The target is a DUF4357 domain-containing protein from bacteria, and the binder is a minibinder of 70 residues.

Target sequence: MCKTFGYFVFSKPKDTVMICDDMLYFKNIMCKRVENGFLVLKGNEVARKYYDYVSSSVKKVIENAKVDDNGILLEDMFFASASSAGSFITGNSVNGLISWKNKSGINLKELI

Starting binder sequence: MHGLTDEEKIRIARRILERLYREYGSNPKNRRLIEYGFRVLAKSTEDTLDDAVNAVDDIHYLLEGTYFFN

Computed backbone of the complex, before any changes:
């Protein structure tokens, strides 16, 4: 979840830099931690091929995902599970709690 | 999660988390993971439930070394 952090500098809300520590990285792909899950951001490259054992939630998402000819996601995609987000971008089964890391390299399981 | 209704998925996932809490919840790091599982499950909707159950299964794997649902 990305919250407005800190306080307004010089009391000018328009000039306030919103620092968001909710960004997560896996295989150079970004997702944003939001209130109820994880948002894989448009513009990121996602898997072109998926193993048959990926979860049903991932299979449903890939049926409806908007991806261009180069594998680039055209719309943000929401997942309630970090593992499903990771599987969507890799095409493989992953444990998202140890795969996604913040900018400092700290695993998601330590951030929750 | 073959053949389970939404109500059954929720019930089973909650039972797993309750058992994990009893077994591993004395450790603060494990307790935090399990409480996260309860929150994700509680905030799930009809459209996100299977994904929320997968989050519970990830916690099960981290603590038990095996997946329960998948």

Every structure and binding effect described here is computed, not measured; the effects are plausible, but they remain predictions.

What happens when the binder's Ala55, in its third helix, becomes methionine, p.Ala55Met? The variant ranks worse than the reference, which at this point is the starting design, so the reference stays as it is. Ala55 makes only a marginal contact with the target's Ser81. Met55 lies against both Ser81 and Leu97 of the target, and the binder's Asp51 gains a contact with the target's Phe79. More contact does not bring a better rank here. One possible reason is that the longer side chain is too bulky for this spot, though the contacts alone don't show it.

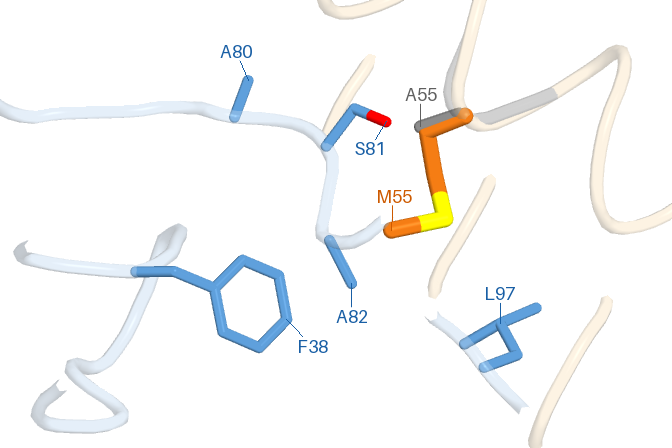
Close-up of p.Ala55Met, with the old side chain in gray, the new one in orange and the target's residues, among them Ala80, Ser81 and Leu97, in blue. Throughout, dashed lines are the polar contacts of just the one model drawn; some don't hold up in repeat predictions, and the text doesn't count them.

What does removing a hydroxyl from the second helix do, in the mutation p.Tyr36Phe? It is favored by the calculation, and the variant becomes the new reference. Tyr36 rests on the target's Ile112, whereas Phe36 rests on the target's Asn36 as the whole binder shifts. Around it, the binder's Asp50 reaches the target's Ser57, Asp51 reaches Phe79, and Asn54 forms a hydrogen bond with Ser84. In exchange, Arg32 loses Ile112, Leu33 loses Lys109 and Lys43 loses Asn36. Tyr36 has no hydrogen bond to the target in the model, so losing its hydroxyl probably costs little.

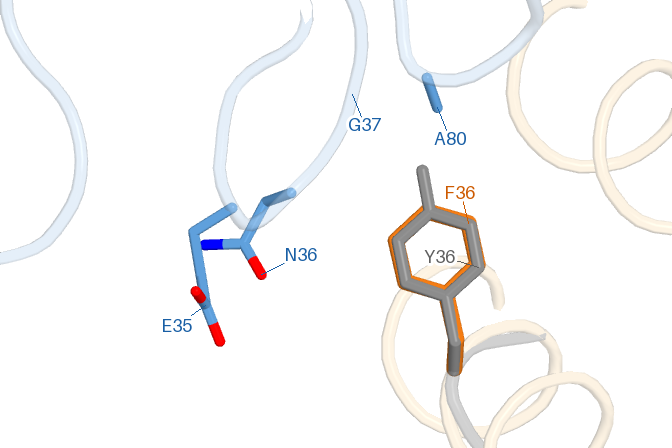
Close-up of p.Tyr36Phe with the target's Glu35, Asn36, Gly37 and Ala80.

How does the design respond to three mutations at once: p.Lys29Arg and p.Lys43Asn in the second helix, and p.Asn54Met in the third? The variant ranks better and becomes the reference. Position 29 keeps its role, since arginine, like lysine, hydrogen-bonds to the backbone of the target's Ile112. Position 43 has no lasting contact with the target before or after. The visible change is at position 54, where asparagine's hydrogen bond to the target's Ser84 gives way to methionine's contacts with Ser81 and Ser83. The gain may owe something to that larger nonpolar surface, but the three mutations are not separated.

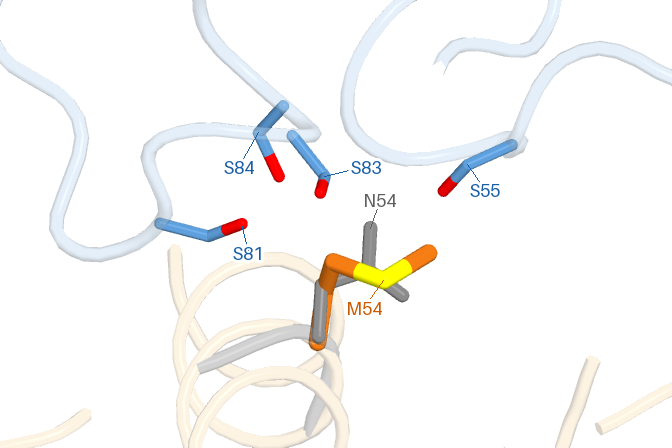
Close-up of p.Asn54Met with the target's Ser55, Ser81, Ser83 and Ser84.

What if position 54, in the middle of the third helix, holds proline instead, p.Met54Pro? The variant ranks far worse, and the reference keeps Met54. In the reference, Met54 lies against the target's Ser81 and Ser83. With proline, the model no longer places the binder reliably, so no replacement contacts can be read. Proline is a well-known helix breaker, and a disturbed helix is the likely reason, since this helix carries much of the interface.

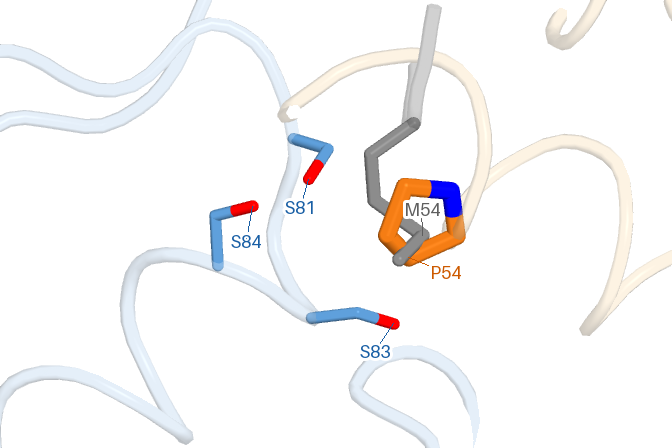
Close-up of p.Met54Pro with the target's Ser81, Ser83 and Ser84.

What is the combined effect of p.Asp51Asn and p.Leu62Ala in the third helix with p.Tyr67Leu in the loop after it? Together they are predicted to destabilize the complex strongly, and the reference is unchanged. Asp51 touches the target's Phe79 and Ala80, and it hydrogen-bonds to Ser84 and to the backbone of Ala80 and Ser81. Leu62 covers Leu97, Lys109 and Ile112, while Tyr67 both touches and hydrogen-bonds to Asn95. The variant has no trustworthy placement on the target. The mutations remove a negative charge, nonpolar bulk and an aromatic ring, and which loss matters most cannot be told.

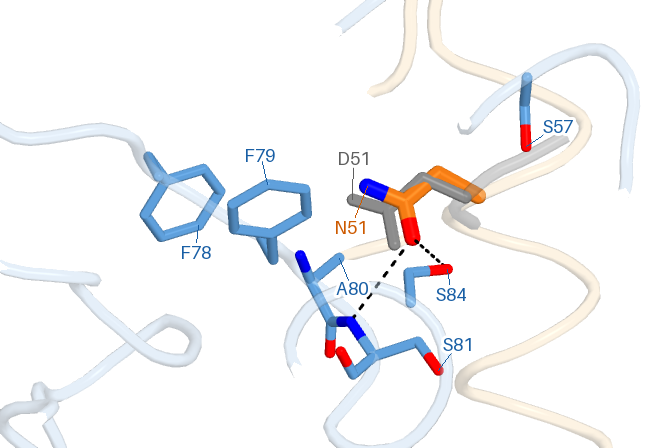
Close-up of p.Asp51Asn with the target's Phe79, Ala80, Ser81 and Ser84.

Does the shape of a nonpolar side chain matter at position 62, as tested by p.Leu62Ile? The modelled interaction gets much weaker, and Leu62 stays in the reference. Leucine, near the end of the third helix, touches the target's Leu97, Lys109 and Ile112. Isoleucine keeps Leu97 and Ile112 but loses Lys109, which the binder's Tyr61 now touches instead. The two side chains are equally large and equally nonpolar, so the difference presumably lies in their shape, though one lost contact seems a thin explanation for so large a drop.

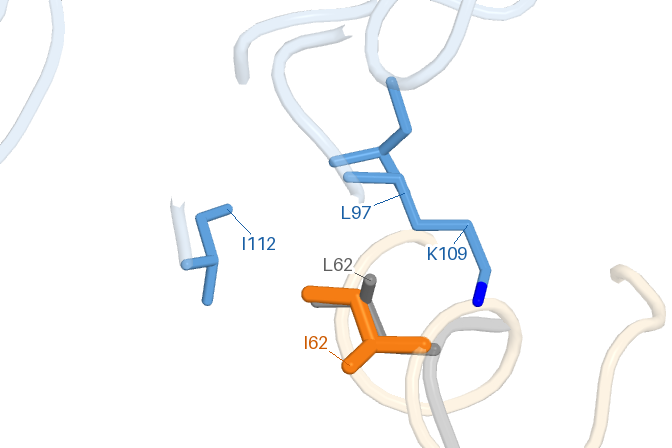
Close-up of p.Leu62Ile with the target's Leu97, Lys109 and Ile112.

What does the hydroxyl of the neighboring tyrosine contribute, as tested by p.Tyr61Phe? Without it, the variant ranks far worse, and Tyr61 is kept. In the reference, Tyr61 lies against the target's Leu97. Phe61 gives up that contact and only grazes the target's Asn95. No hydrogen bond from Tyr61 to the target is seen in the reference, so the model does not show directly what the hydroxyl does. The result suggests that the polar group matters here, and that an aromatic ring alone is not enough.

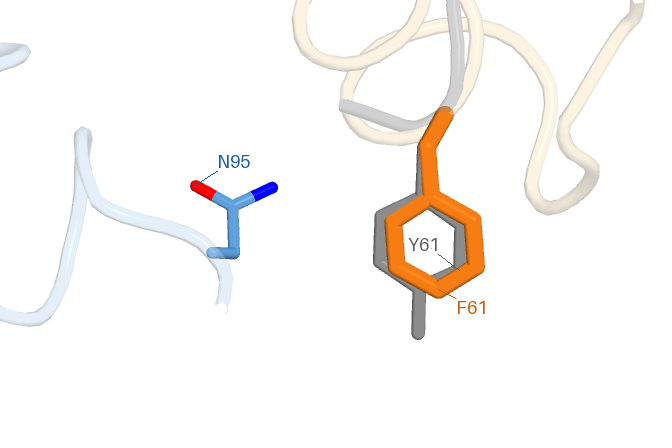
Close-up of p.Tyr61Phe with the target's Asn95.

What does a larger side chain do in the second helix, in p.Val40Phe? It is disfavored by the calculation, and the reference keeps valine. Val40 touches the target's Ala80. Phe40 holds on to Ala80 and adds the target's Asn36, so on contacts alone the variant looks no poorer. The contacts therefore don't explain the result. Crowding by the much larger ring is possible, but nothing in the model confirms it.

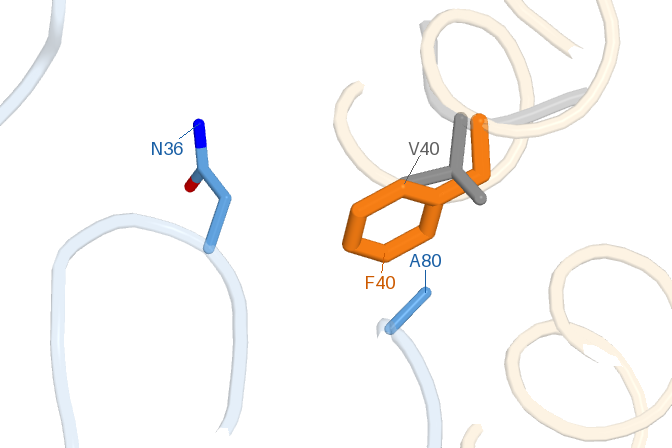
Close-up of p.Val40Phe with the target's Asn36 and Ala80.

How do p.Asp58Tyr and p.Tyr61Leu, in the third helix, act together with p.Tyr67Asn in the loop? The trio ranks far worse, so none of it is carried forward. Asp58 hydrogen-bonds to the target's Ser81 and Ser83 and to the backbone of Ala82 and Ser83, and it also touches Leu97. Tyr61 touches Leu97 as well, and Tyr67 touches and hydrogen-bonds to Asn95. The variant's position on the target cannot be relied on. Replacing a small acid with a large, uncharged ring plausibly gives up much of the hydrogen bonding, but the other two mutations may share the blame.

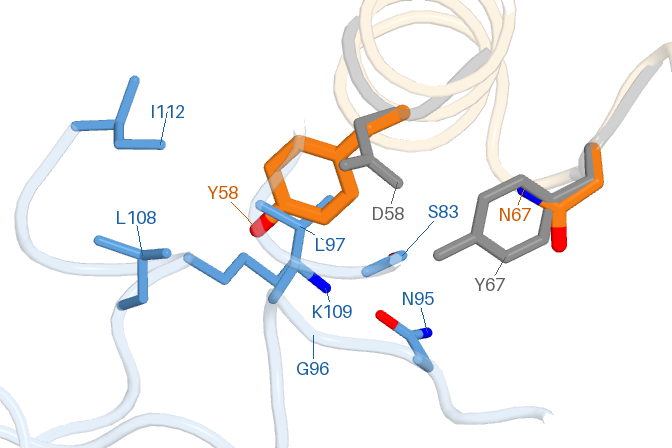
Close-up of p.Asp58Tyr and p.Tyr67Asn with the target's Ser83, Asn95, Leu97 and Ile112.

What follows from reversing the charge at the start of the third helix, p.Asp50Lys? The variant ranks far worse, and Asp50 remains in the reference. Oddly, the listed contacts do not change: both aspartate and lysine hydrogen-bond to the target's Ser56 and touch Ser57. The contacts can't account for the drop. The plainest difference is the switch from negative to positive charge, which may suit this side of the target poorly.

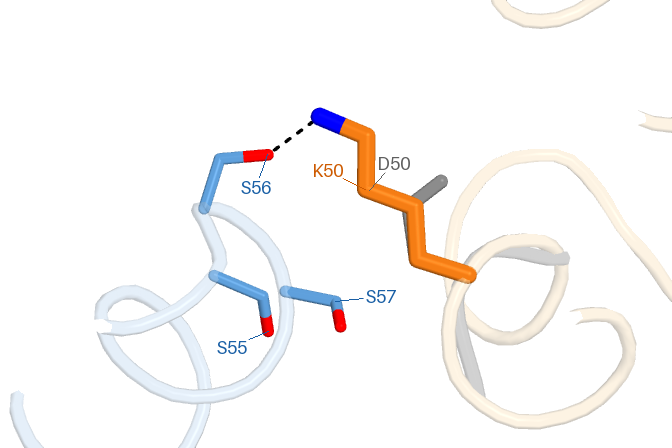
Close-up of p.Asp50Lys with the target's Ser55, Ser56 and Ser57.

What is the effect of p.Ala55Gly and p.Asp58Glu in the third helix, joined by p.Tyr67Arg in the loop? The calculation strongly disfavors the combination, and the reference stands. Ala55 now touches the target's Ala80 and Ser81, Asp58 makes its hydrogen bonds to the stretch from Ser81 to Ser83, and Tyr67 engages Asn95. No new contacts can be read, because the variant's placement is too uncertain. Glycine loosens helices, glutamate is longer than aspartate, and arginine replaces an aromatic ring with a charge. Any of these could contribute, and this variant does not tell them apart.

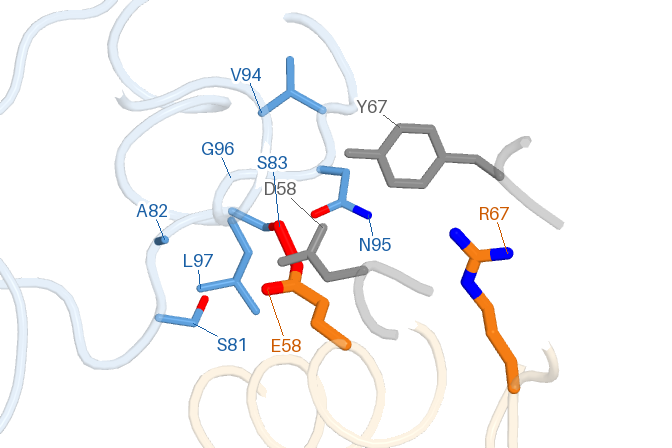
Close-up of p.Asp58Glu and p.Tyr67Arg with the target's Ser81, Ala82, Ser83 and Asn95.

What happens if the hydroxyl returns to position 36, p.Phe36Tyr? The variant ranks worse, and phenylalanine stays. Tyr36 moves from the target's Asn36 back to Ile112, and the pose shifts with it. The binder's Arg29 trades its hydrogen bond to the backbone of Ile112 for a salt bridge with the target's Glu110. Leu33 trades Ile112 for Lys109, Asn43 gains a hydrogen bond to the target's Asn36, and Asp47 loses its salt bridge with Lys60. This mirrors the earlier result: in both backgrounds, the ring without the hydroxyl is preferred.

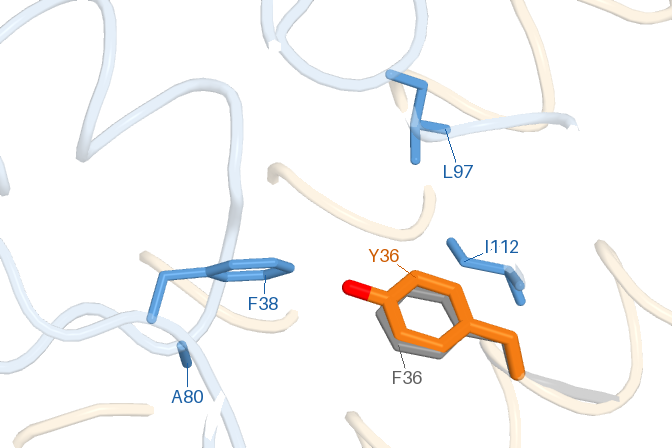
Close-up of p.Phe36Tyr with the target's Phe38, Ala80, Leu97 and Ile112.

How does the complex fare with p.Asp51Glu and p.Leu62Glu in the third helix plus p.Tyr67Asn in the loop? The variant ranks far worse, and the reference does not change. The three original residues cover a wide area: Asp51 holds the target's Phe79 to Ser81 and Ser84, Leu62 covers Leu97, Lys109 and Ile112, and Tyr67 holds Asn95. The model finds no dependable position for the variant. Putting a charged glutamate where leucine meets nonpolar Leu97 and Ile112 is a likely problem, but its share cannot be separated from the rest.

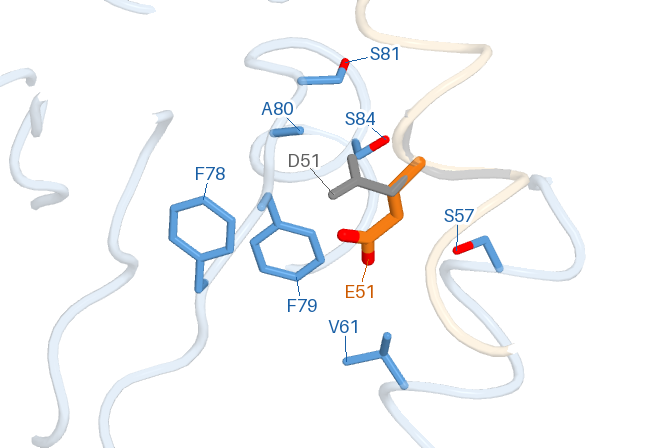
Close-up of p.Asp51Glu with the target's Phe79, Ala80, Ser81 and Ser84.

And if position 51 alone is lengthened while keeping its negative charge, p.Asp51Glu? The modelled interaction gets much weaker, and aspartate stays. Glu51 still touches the target's Phe79 and Ala80, adds contact with Ser84, and keeps its hydrogen bonds to Ser84 and the backbone of Ala80. It loses the one to the backbone of Ser81. The pose also shifts, costing Asp47 its salt bridge with the target's Lys60, while Arg29 swaps the backbone of Ile112 for Glu110. As the charge is the same, the extra length is the likely trouble.

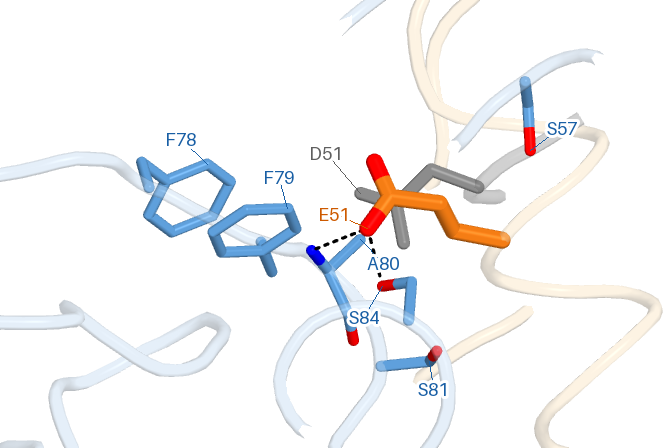
Close-up of p.Asp51Glu with the target's Phe79, Ala80, Ser81 and Ser84.

What do three mutations along the third helix do together: p.Met54Leu, p.Asp58Ser and p.Tyr61Phe? They are predicted to destabilize the complex strongly, and the reference holds. Met54 touches the target's Ser81 and Ser83, Asp58 hydrogen-bonds around the same serines, and Tyr61 touches Leu97. The new arrangement is too uncertain to read. Since p.Tyr61Phe alone already ranks far worse, it may account for much of the drop. Serine also removes the negative charge at position 58, but the effects of p.Met54Leu and p.Asp58Ser remain unresolved.

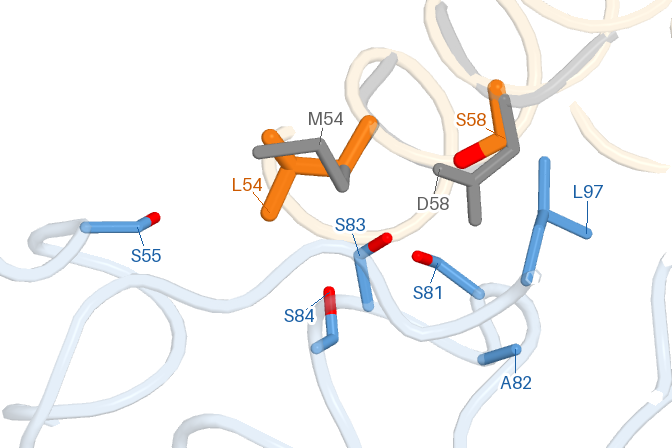
Close-up of p.Met54Leu and p.Asp58Ser with the target's Ser81, Ala82, Ser83 and Leu97.

Can an aromatic side chain take the place of the acid at position 51, p.Asp51Tyr? The variant ranks far worse, and Asp51 is retained. Aspartate's contacts with the target's Phe79 and Ala80, and its hydrogen bonds to Ser84 and the backbone of Ala80 and Ser81, have no readable successors, because the model gives no firm placement. Tyrosine is much larger and lacks the negative charge, so it is probably a poor stand-in for a small acid surrounded by hydrogen-bonding partners.

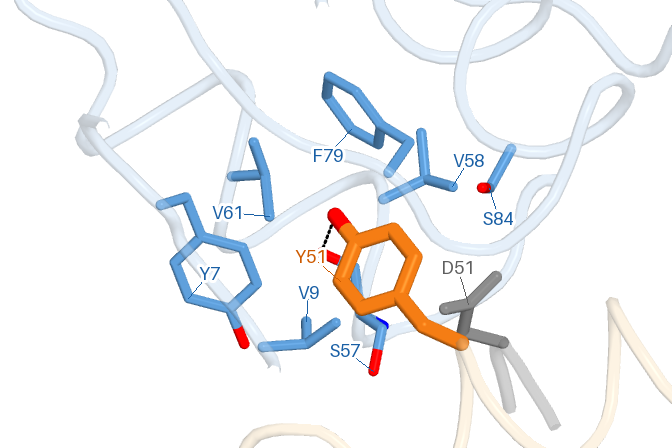
Close-up of p.Asp51Tyr with the target's Ser57, Val61, Phe79 and Ser84.

What results from p.Asp47Thr in the loop before the third helix, together with p.Asp51Glu and p.Met54Gln within it? The variant ranks far worse, so the reference is kept. Thr47 makes no lasting contact, and the salt bridge from Asp47 to the target's Lys60 is gone. Glu51 keeps all of aspartate's hydrogen bonds, including those to the backbone of Ala80 and Ser81, and adds contact with Ser84. Gln54 only brushes Ser83. The pose shifts again. As p.Asp51Glu alone also ranks far worse, its extra length may again be involved; the other two mutations are not isolated.

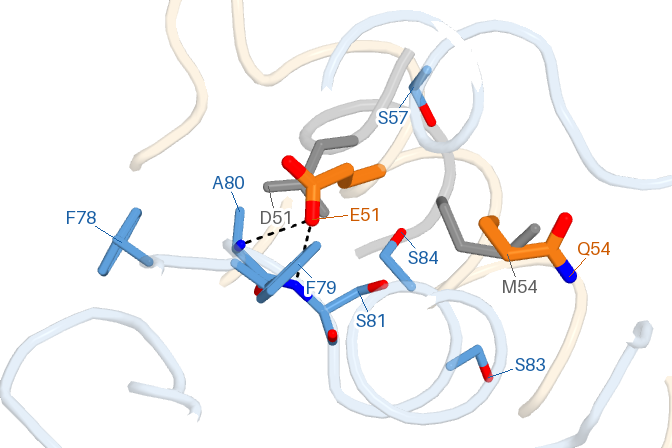
Close-up of p.Asp51Glu and p.Met54Gln with the target's Phe79, Ala80, Ser81 and Ser83.

What does a change of shape do in the second helix, p.Leu33Ile? The variant ranks far better and becomes the new reference. Ile33 touches the target's Ile112, just as Leu33 does. Elsewhere, Asp50 gains contact with the target's Ser56, while Asp47 loses its salt bridge with Lys60, and both Asp58 and Leu62 let go of Leu97. On balance more contacts are lost than gained, so they don't explain the improvement. Leucine and isoleucine have the same size and polarity, which leaves shape as the plain difference.

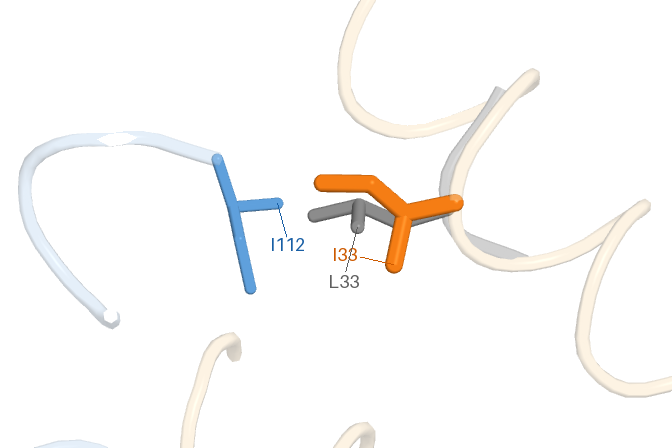
Close-up of p.Leu33Ile with the target's Ile112.

What happens when position 58 alone changes from acid to aromatic, p.Asp58Tyr? The variant ranks far worse, and the reference keeps aspartate. Asp58 hydrogen-bonds to the target's Ser81 and Ser83 and to the backbone of Ala82 and Ser83. With tyrosine, the binder has no position that can be trusted. Here the mutation stands by itself, so the drop belongs to it. The likely reason is that a large, uncharged ring cannot replace a small, negatively charged hydrogen-bonding group.

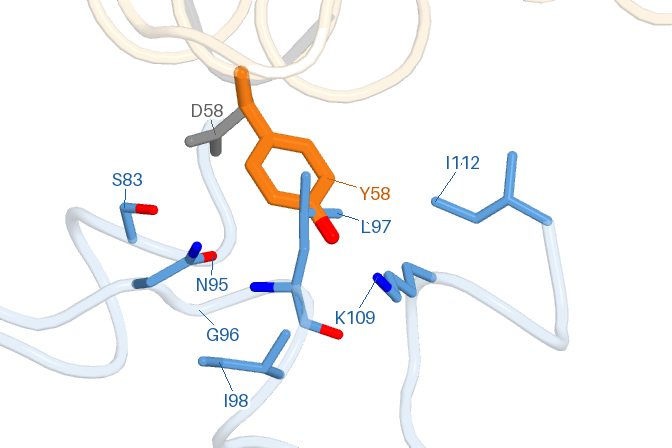
Close-up of p.Asp58Tyr with the target's Ser83, Asn95, Leu97 and Ile112.

The overall best is therefore the reference that carries p.Lys29Arg, p.Leu33Ile, p.Tyr36Phe, p.Lys43Asn and p.Asn54Met. It ranks far better than the starting design, and its modelled interface is confident.

Best binder sequence: MHGLTDEEKIRIARRILERLYREYGSNPRNRRIIEFGFRVLANSTEDTLDDAVMAVDDIHYLLEGTYFFN

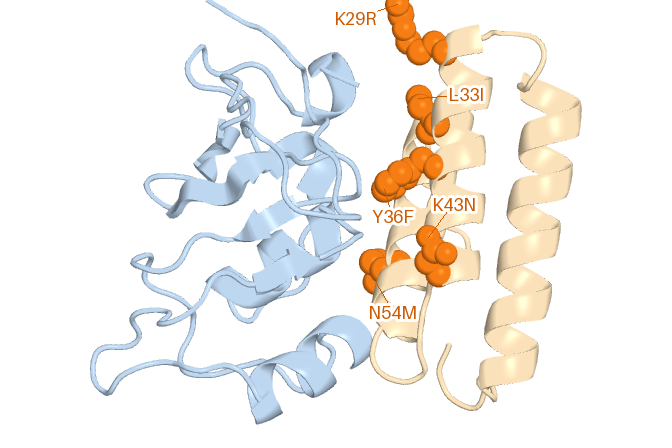
The whole complex, with the target in pale blue, the binder in pale orange and the side chains that differ from the start as orange spheres.

What does this target want from a binder? The predictions favor a third helix that sets small acids against the target's serine-rich surface. Asp51 stands out: glutamate and tyrosine each rank far worse there on their own, so both the charge and the short length seem to matter. Asp58 serves the stretch from Ser81 to Ser83, and tyrosine fails there in the calculation; glutamate and serine are tried only in company. At position 50, near the target's Ser56 and Ser57, aspartate is strongly preferred to lysine.

Between these acids, the predictions favor modest nonpolar side chains. Ala55 ranks better than methionine. Met54 belongs to a favored trio, though its own share is unknown, and proline there is best avoided.

Toward the target's Asn95, Leu97, Lys109 and Ile112, the predictions favor Tyr61 with its hydroxyl and Leu62 rather than isoleucine. Tyr67 hydrogen-bonds to Asn95, but its replacements come only in groups, so its importance is likely rather than shown.

On the second helix, isoleucine is favored at position 33, phenylalanine over tyrosine at 36, and valine over phenylalanine at 40. The broader lesson is caution: a variant can keep or add contacts and still rank worse, and similar side chains are not always interchangeable.